# Substitutions in a minibinder against a putative restriction endonuclease domain-containing protein from Cyanophyceae

Target sequence: MTALTGKYTLSQYFEQEIQSQTRHEYLDGKIIAMTGGTPTHNRIISNLLVALYTGLKNQPYAVFVTDQRLWIPERQIATYPDIMVMPEPLTYQEGRKDTLINPVLIAEVLSASTANYDREEKFAAYRTIATFQEYLLISQEKCYIEHFQKEGERWLFTAYESDRIIHLNSLGIQIVIADVYHKIIFENN

Starting binder sequence: MDYRIEAFEDADDPYTLIIFVYDAETGELVEAKRIHFHVPASKMKEAEYVFDPDTKTVTIRFTFKN

Folding the sequences together gives this model.
Amino acid sequence: MTALTGKYTLSQYFEQEIQSQTRHEYLDGKIIAMTGGTPTHNRIISNLLVALYTGLKNQPYAVFVTDQRLWIPERQIATYPDIMVMPEPLTYQEGRKDTLINPVLIAEVLSASTANYDREEKFAAYRTIATFQEYLLISQEKCYIEHFQKEGERWLFTAYESDRIIHLNSLGIQIVIADVYHKIIFENN
Amino acid sequence: MDYRIEAFEDADDPYTLIIFVYDAETGELVEAKRIHFHVPASKMKEAEYVFDPDTKTVTIRFTFKN
Repeated sequence: MTALTGKYTLSQYFEQEIQSQTRHEYLDGKIIAMTGGTPTHNRIISNLLVALYTGLKNQPYAVFVTDQRLWIPERQIATYPDIMVMPEPLTYQEGRKDTLINPVLIAEVLSASTANYDREEKFAAYRTIATFQEYLLISQEKCYIEHFQKEGERWLFTAYESDRIIHLNSLGIQIVIADVYHKIIFENN
Repeated sequence: MDYRIEAFEDADDPYTLIIFVYDAETGELVEAKRIHFHVPASKMKEAEYVFDPDTKTVTIRFTFKN
């Protein structure tokens, strides 16, 4: 949905979003409909949720999947990342009880239709979040995971192309790639 | 063992790096990789490349351009 004569305000976005049957992103005045995930996309999210929840069970972190809104004030973006890890106690967008602002980790399952530029722009927006330390981009087409980890003023990037272990150093846990892809079948039909 | 790493942006895809890993003493090509990631080379500065021969993994340490 795009305004023909100007930008939607944030108040207009929230008013429409609370009444909507489907989710939309707010991108600095634009309202963009989100598409639902495939079964493969959703099964990967479930596998990663289990791995993260189990690893973080006794630490002050909460894990959120798919339906949790994130507000990014520096870029004026409201979005719904596939997976977020938040430090406890939770920090909310001022004046709201349903929107968070302070993820440590964001993970997203890539769709074939997502443009590289759109993902690059999302990553740039996430990097304005002071708590943001870990970014995972997970292919649903093959065993392939991109891991970006903040290291002071620098970032550390590793591409994982096989069943290995990813060390999420900011969280003090490990993710087994075989668990992320458990029962996932990679076939071109 | 020391490695010399060369990285090139793919001419047709700015989101793909082509990486060649050489044995620093012999000059022999040890590993060649195509890595797709969502930071184009034009957005990186001060990139350093590290090769782990046990896992055959290349790690990139970099700073984003402002």

All structures, and all judgments of whether binding rose, fell or held steady, were computed rather than measured.

## Glu48Lys and Phe64Leu

Binder Glu48, on strand 4, formed a salt bridge with target Arg154, while loop residue Phe64 rested against target Phe123, Arg127 and Trp155. The predicted effect of Glu48Lys with Phe64Leu was strongly unfavorable, and the starting binder remained the parent sequence. Lys48 found no stable partner, Leu64 reached only Arg127, and binder His38 lost hold of target Asn116. Placing a positive charge near Arg154 may have been costly.

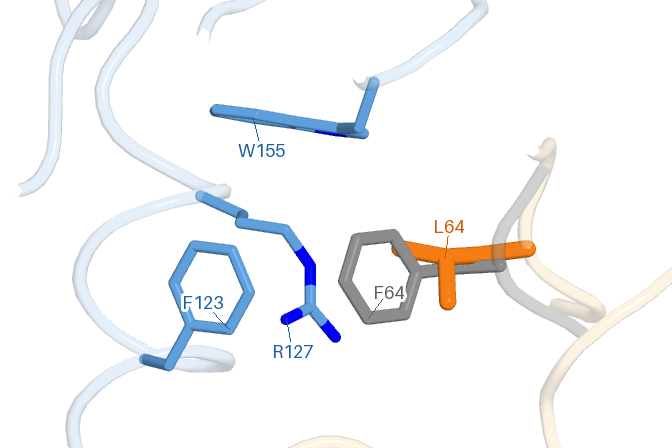
Phe64Leu beside target Phe123, Arg127 and Trp155, with the old side chain gray, the new one orange and target residues blue. Each close-up shows one of several predicted models, with close polar atoms joined by dashes; the discussion ignores those that don't recur across predictions.

## Glu48Arg and Phe64Tyr

The same salt bridge and aromatic contacts were altered by Glu48Arg and Phe64Tyr. This variant was predicted to perform far worse than the parent sequence. Tyr64 kept the phenylalanine's contacts and added a hydrogen bond to target Arg127, whereas Arg48 made no lasting contact. Repulsion between position 48 and target Arg154 was the likeliest shared cause, although neither variant isolated it.

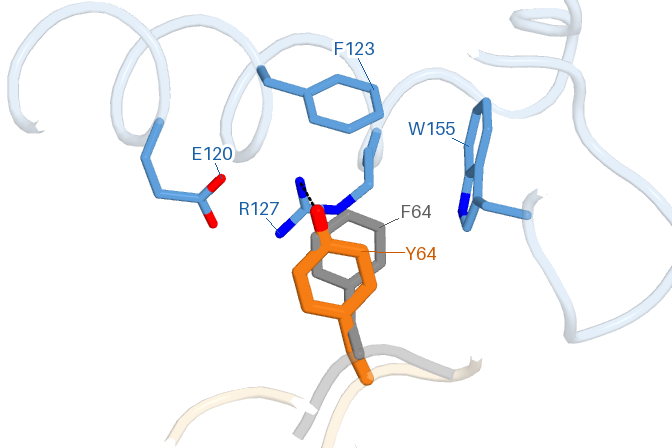
Phe64Tyr with target Glu120, Phe123, Arg127 and Trp155.

## Tyr15Thr and His38Lys

Binder loop residue Tyr15 lay against target Asn116 and Glu120, hydrogen-bonding to the latter. His38, in another loop, hydrogen-bonded to target Asn116 and Glu146 and touched Arg119 and Leu137. Per the model, Tyr15Thr with His38Lys probably lowered affinity sharply, and the pair was dropped. Thr15 only grazed Glu120, while Lys38 kept Leu137 and formed a salt bridge with Glu146. That charge pair apparently could not replace the two rings' packing and hydrogen bonds.

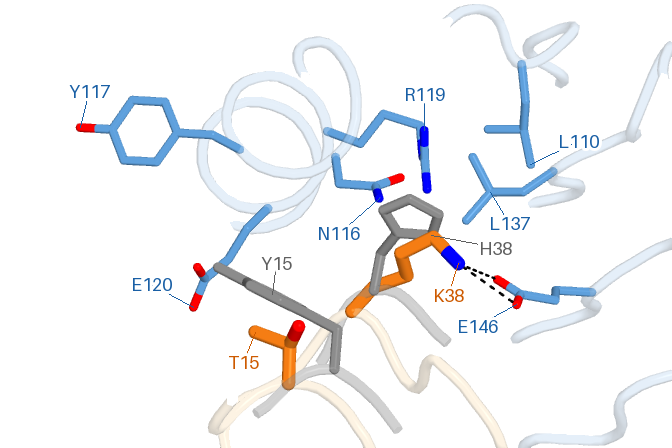
His38Lys and Tyr15Thr near target Asn116, Arg119, Glu120, Leu137 and Glu146.

## Phe37Thr and Thr57Ile

Binder loop residue Phe37 contacted target Phe148 and Phe157, and Thr57, on strand 5, hydrogen-bonded to target Arg164. Modelling suggested that Phe37Thr with Thr57Ile enhanced binding, and this variant became the parent sequence. Thr37 kept only Phe157, while Ile57 traded the hydrogen bond for packing against Tyr160 and Arg164. Reaching Tyr160 may have outweighed the lost contacts, though the substitutions were not separated.

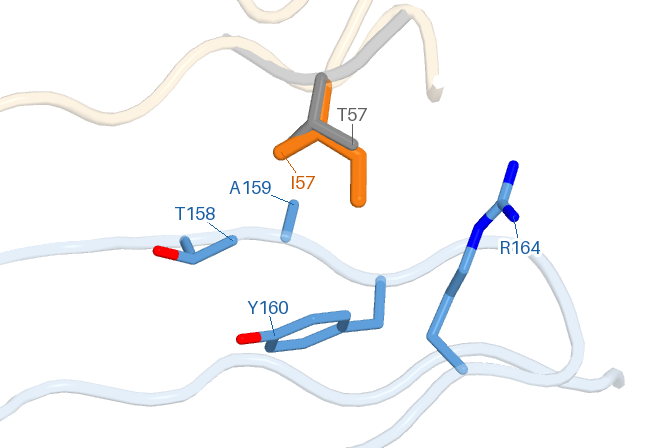
Thr57Ile with target Thr158, Ala159, Tyr160 and Arg164.

## Arg61Glu and Phe62Tyr

On binder strand 5, Arg61 formed a salt bridge with target Glu151 and lay along Arg154 and Leu156. Phe62 touched target Phe148 and Trp155, pairing with the latter's backbone. With Arg61Glu and Phe62Tyr in place, the binder matched the parent sequence in predicted binding and was not adopted. Tyr62 lost Phe148 but kept Trp155. Binder Glu61 and Glu46 replaced Glu48 as salt-bridge partners of Arg154, so one set of charge pairs seemingly substituted for another.

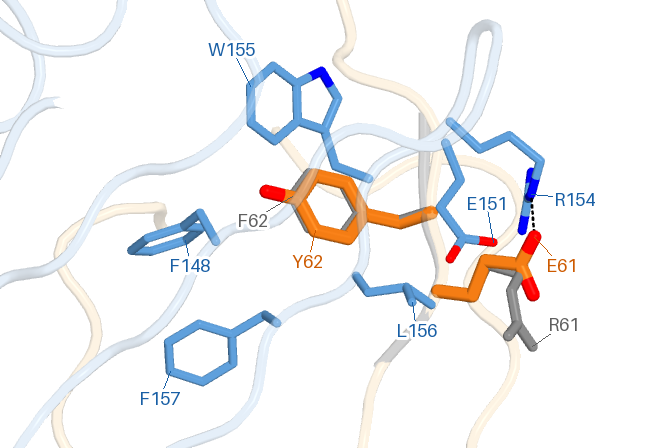
Arg61Glu and Phe62Tyr near target Phe148, Glu151, Arg154, Trp155 and Leu156.

## Met1Arg and Thr37Met

Binder Met1 had no persistent target contact, and Thr37 touched only target Phe157. The computed effect of Met1Arg with Thr37Met was favorable, making this the new parent sequence. Arg1 also stayed off the interface, while Met37 reached both Phe148 and Phe157, and binder Ile35 regained contact with Phe157. Flexible methionine plausibly fitted these aromatic rings well, but a contribution from Arg1 could not be excluded.

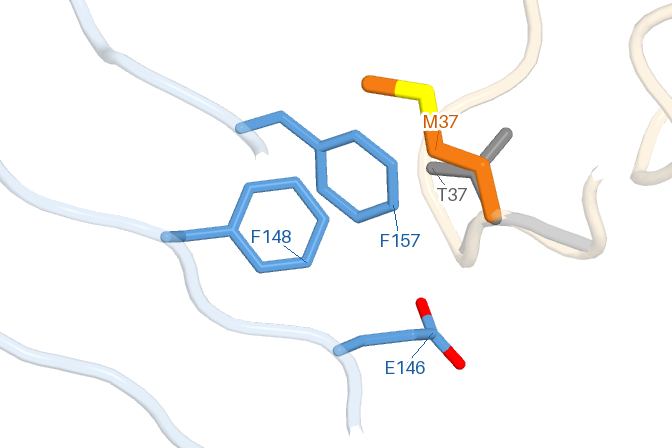
Thr37Met with target Glu146, Phe148 and Phe157.

## Met37Leu and Arg61Lys

Binder Met37 spanned target Phe148 and Phe157, and Arg61 paired with target Glu151. The Met37Leu and Arg61Lys variant performed on par with the parent sequence in the prediction and was set aside. Leu37 lost Phe148, and Lys61 lost the salt bridge while still lying along Arg154 and Leu156. Neither lost contact appeared essential, so reaching Phe148 was an incomplete explanation of the preceding gain.

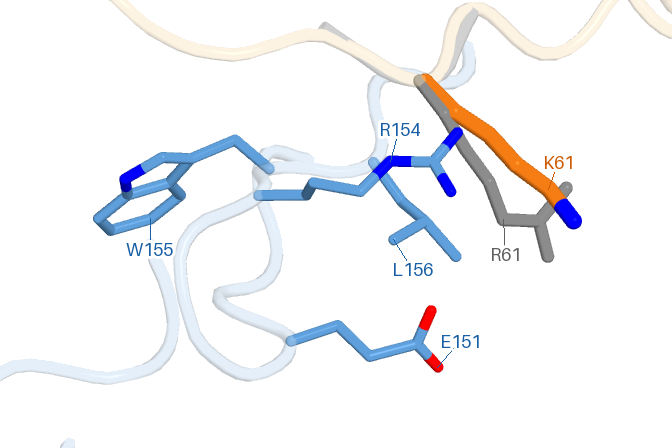
Arg61Lys with target Glu151, Arg154, Trp155 and Leu156.

## Glu48Asn and Arg61Trp

Binder Glu48 and Arg61 formed salt bridges with target Arg154 and Glu151, respectively. Per the model, Glu48Asn with Arg61Trp probably left affinity unaltered, and the parent sequence stood. Both bridges disappeared, but Trp61 covered Glu151, Arg154 and Leu156, which may have compensated. Tolerance of neutral Asn48 suggested that the earlier positive charges mattered more than the missing bridge.

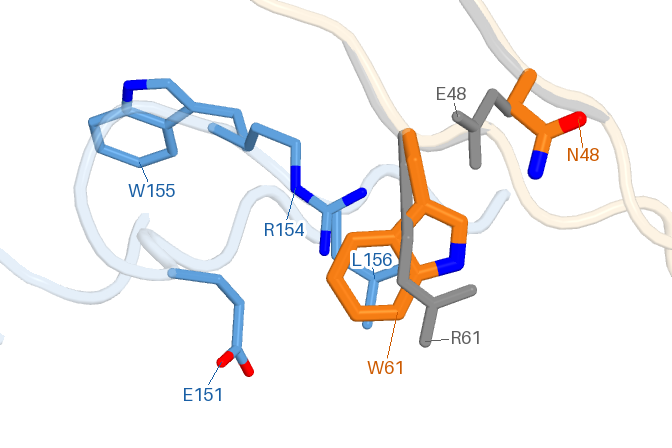
Arg61Trp and Glu48Asn with target Glu151, Arg154, Trp155 and Leu156.

## Ile35Leu and Phe64Glu

Binder Ile35, on strand 3, touched target Phe157, and Phe64 met target Phe123, Arg127 and Trp155. The model indicated that Ile35Leu with Phe64Glu likely had no net effect on binding, so neither was kept. Leu35 shifted to target Ala159. Glu64 gave up the aromatic neighbors but formed a salt bridge with Arg127, perhaps an even exchange.

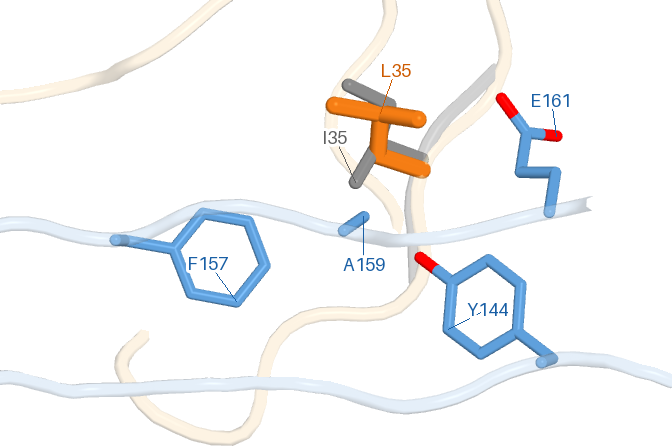
Ile35Leu with target Tyr144, Phe157, Ala159 and Glu161.

## Pro40Ala and Arg61Glu

Binder loop residue Pro40 rested on target Glu120, while Arg61 paired with target Glu151. Carrying Pro40Ala and Arg61Glu, the binder was predicted to match the parent sequence, which was retained. Ala40 made a backbone hydrogen bond to Glu120, something proline's nitrogen cannot donate. Binder Glu61 and Glu46 again took target Arg154 from Glu48, apparently without net benefit.

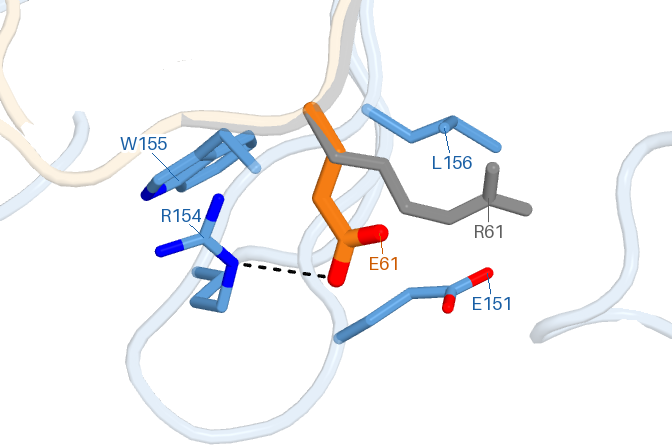
Arg61Glu with target Glu151, Arg154, Trp155 and Leu156.

## Ile35Thr and Lys43Gly

Binder Ile35 contacted target Phe157, and loop residue Lys43 formed a salt bridge with target Glu120. The predicted effect of Ile35Thr with Lys43Gly was negligible, leaving the parent sequence in place. Thr35 still touched Phe157, but the bridge vanished, as did one between binder Lys33 and target Glu161. Such pairs may add little when water competes for the charges.

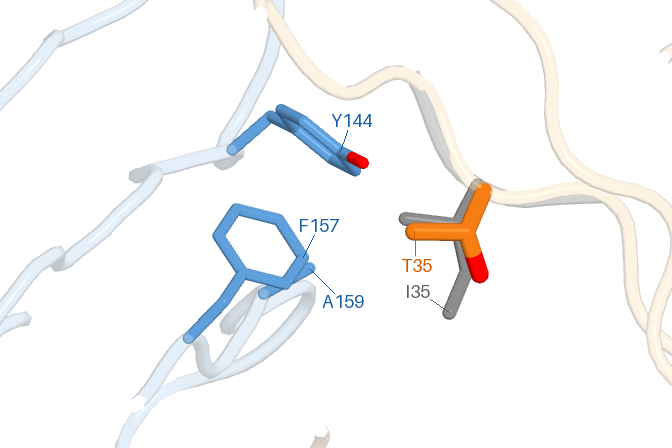
Ile35Thr with target Tyr144, Phe157 and Ala159.

## Ile57Asn and Arg61Ser

Binder Ile57 lay against target Tyr160 and Arg164, and Arg61 against target Glu151, Arg154 and Leu156. The Ile57Asn and Arg61Ser variant was modelled as level with the parent sequence and was not taken forward. Asn57 touched target Thr158 and Tyr160, while Ser61 hydrogen-bonded to Arg154. Position 57 thus seemed able to reach Tyr160 without being hydrophobic.

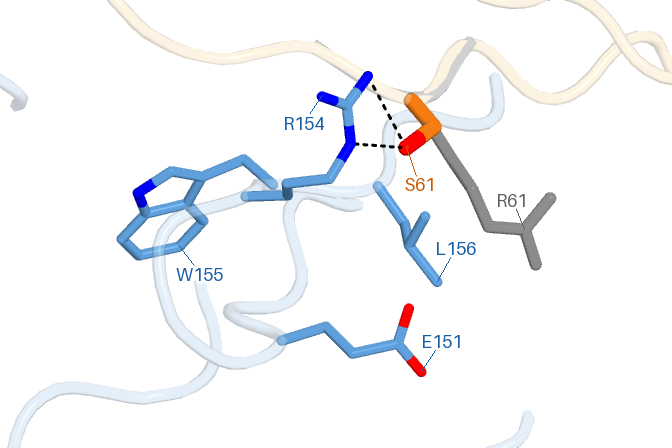
Arg61Ser with target Glu151, Arg154, Trp155 and Leu156.

## Lys33Leu and Glu48Val

Binder Lys33, on strand 3, paired with target Glu161, and Glu48 with target Arg154. Per the model, Lys33Leu with Glu48Val probably did not change affinity, and the parent sequence was kept. Neither new side chain held a target contact, suggesting that both salt bridges were dispensable.

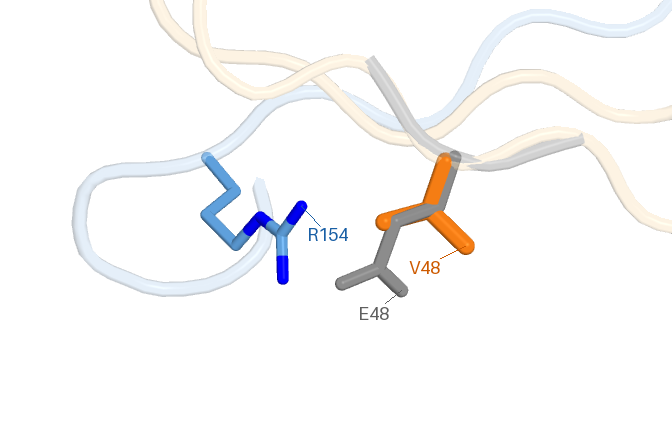
Glu48Val with target Arg154.

## His38Tyr and Phe62Tyr

Binder His38 sat among target Leu110, Asn116, Arg119, Leu137 and Glu146, hydrogen-bonding to Asn116 and Glu146, while Phe62 touched target Phe148 and Trp155. Modelling suggested that His38Tyr with Phe62Tyr diminished binding, and the pair was discarded. Tyr38 kept most of the packing but none of the hydrogen bonds, and binder positions 37, 39 and 62 all lost Phe148. Because Phe62Tyr had been tolerated alongside Arg61Glu, replacing the compact, hydrogen-bonding histidine was the likelier cause.

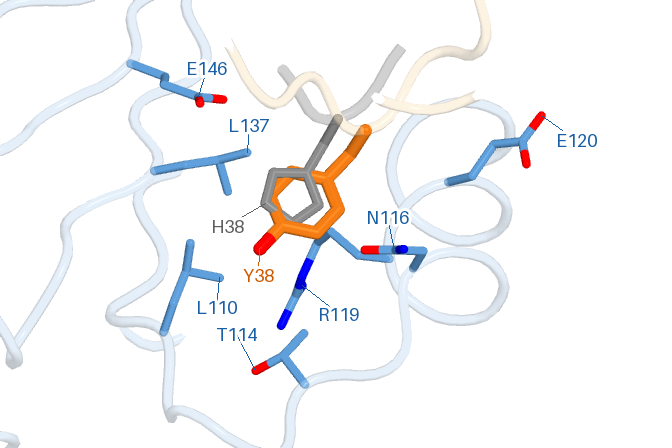
His38Tyr among target Leu110, Asn116, Arg119, Leu137 and Glu146.

## Ile35Met and Glu48Asp

Binder Ile35 touched target Phe157, and Glu48 paired with target Arg154. With Ile35Met and Glu48Asp, the binder equalled the parent sequence in predicted binding and did not replace it. Met35 and Asp48 preserved those interactions, presumably because each retained the original chemical character.

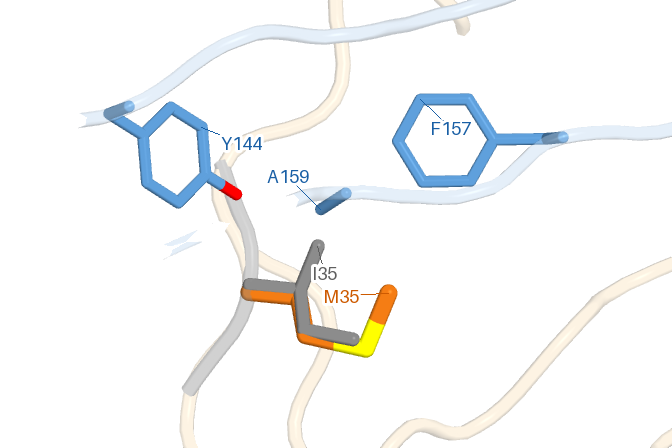
Ile35Met with target Tyr144, Phe157 and Ala159.

## Val39Ile and Arg61Tyr

Binder loop residue Val39 contacted target Phe123 and Phe148, and Arg61 paired with target Glu151. The computed effect of Val39Ile with Arg61Tyr was essentially nil, and neither was kept. Ile39 met the same rings, which apparently accommodated its extra carbon. Tyr61 lost the salt bridge but still lay along target Arg154 and Leu156.

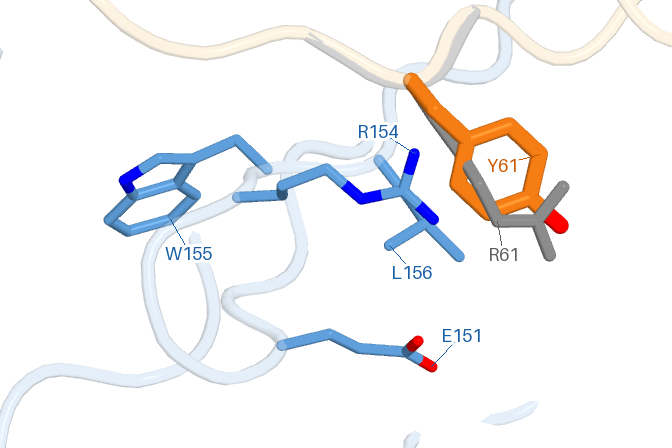
Arg61Tyr with target Glu151, Arg154, Trp155 and Leu156.

## The resulting design and the target's preferences

Best binder sequence: RDYRIEAFEDADDPYTLIIFVYDAETGELVEAKRIHMHVPASKMKEAEYVFDPDTKIVTIRFTFKN

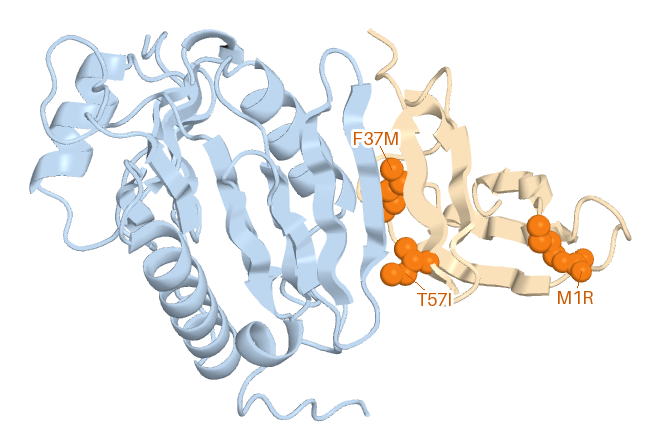
The whole final complex, with the target pale blue, the binder pale orange and side chains differing from the start as orange spheres.

The best design carried Met1Arg, Phe37Met and Thr57Ile. It was predicted to bind far better than the starting binder, with a confidently modelled interface.

The predictions favored keeping binder His38, hydrogen-bonded to target Asn116 and Glu146, and Tyr15 against Asn116 and Glu120, although Tyr15 was only ever replaced together with His38. They also favored nonpolar side chains on the target's aromatic patch: methionine or leucine at binder position 37, valine or isoleucine at 39, and an aromatic ring at 62. Binder Ile60 and Phe62 paired with the backbone of target Phe157 and Trp155, and position 57 did well with isoleucine or asparagine reaching target Tyr160.

Binder positions 35 and 61 accepted varied chemistry, position 64 accepted phenylalanine or glutamate beside target Arg127, and the salt bridges from positions 33, 43, 48 and 61 appeared optional. The predictions favored an acidic or neutral residue at 48, near target Arg154, and argued against lysine or arginine there and against replacing His38 with lysine or tyrosine.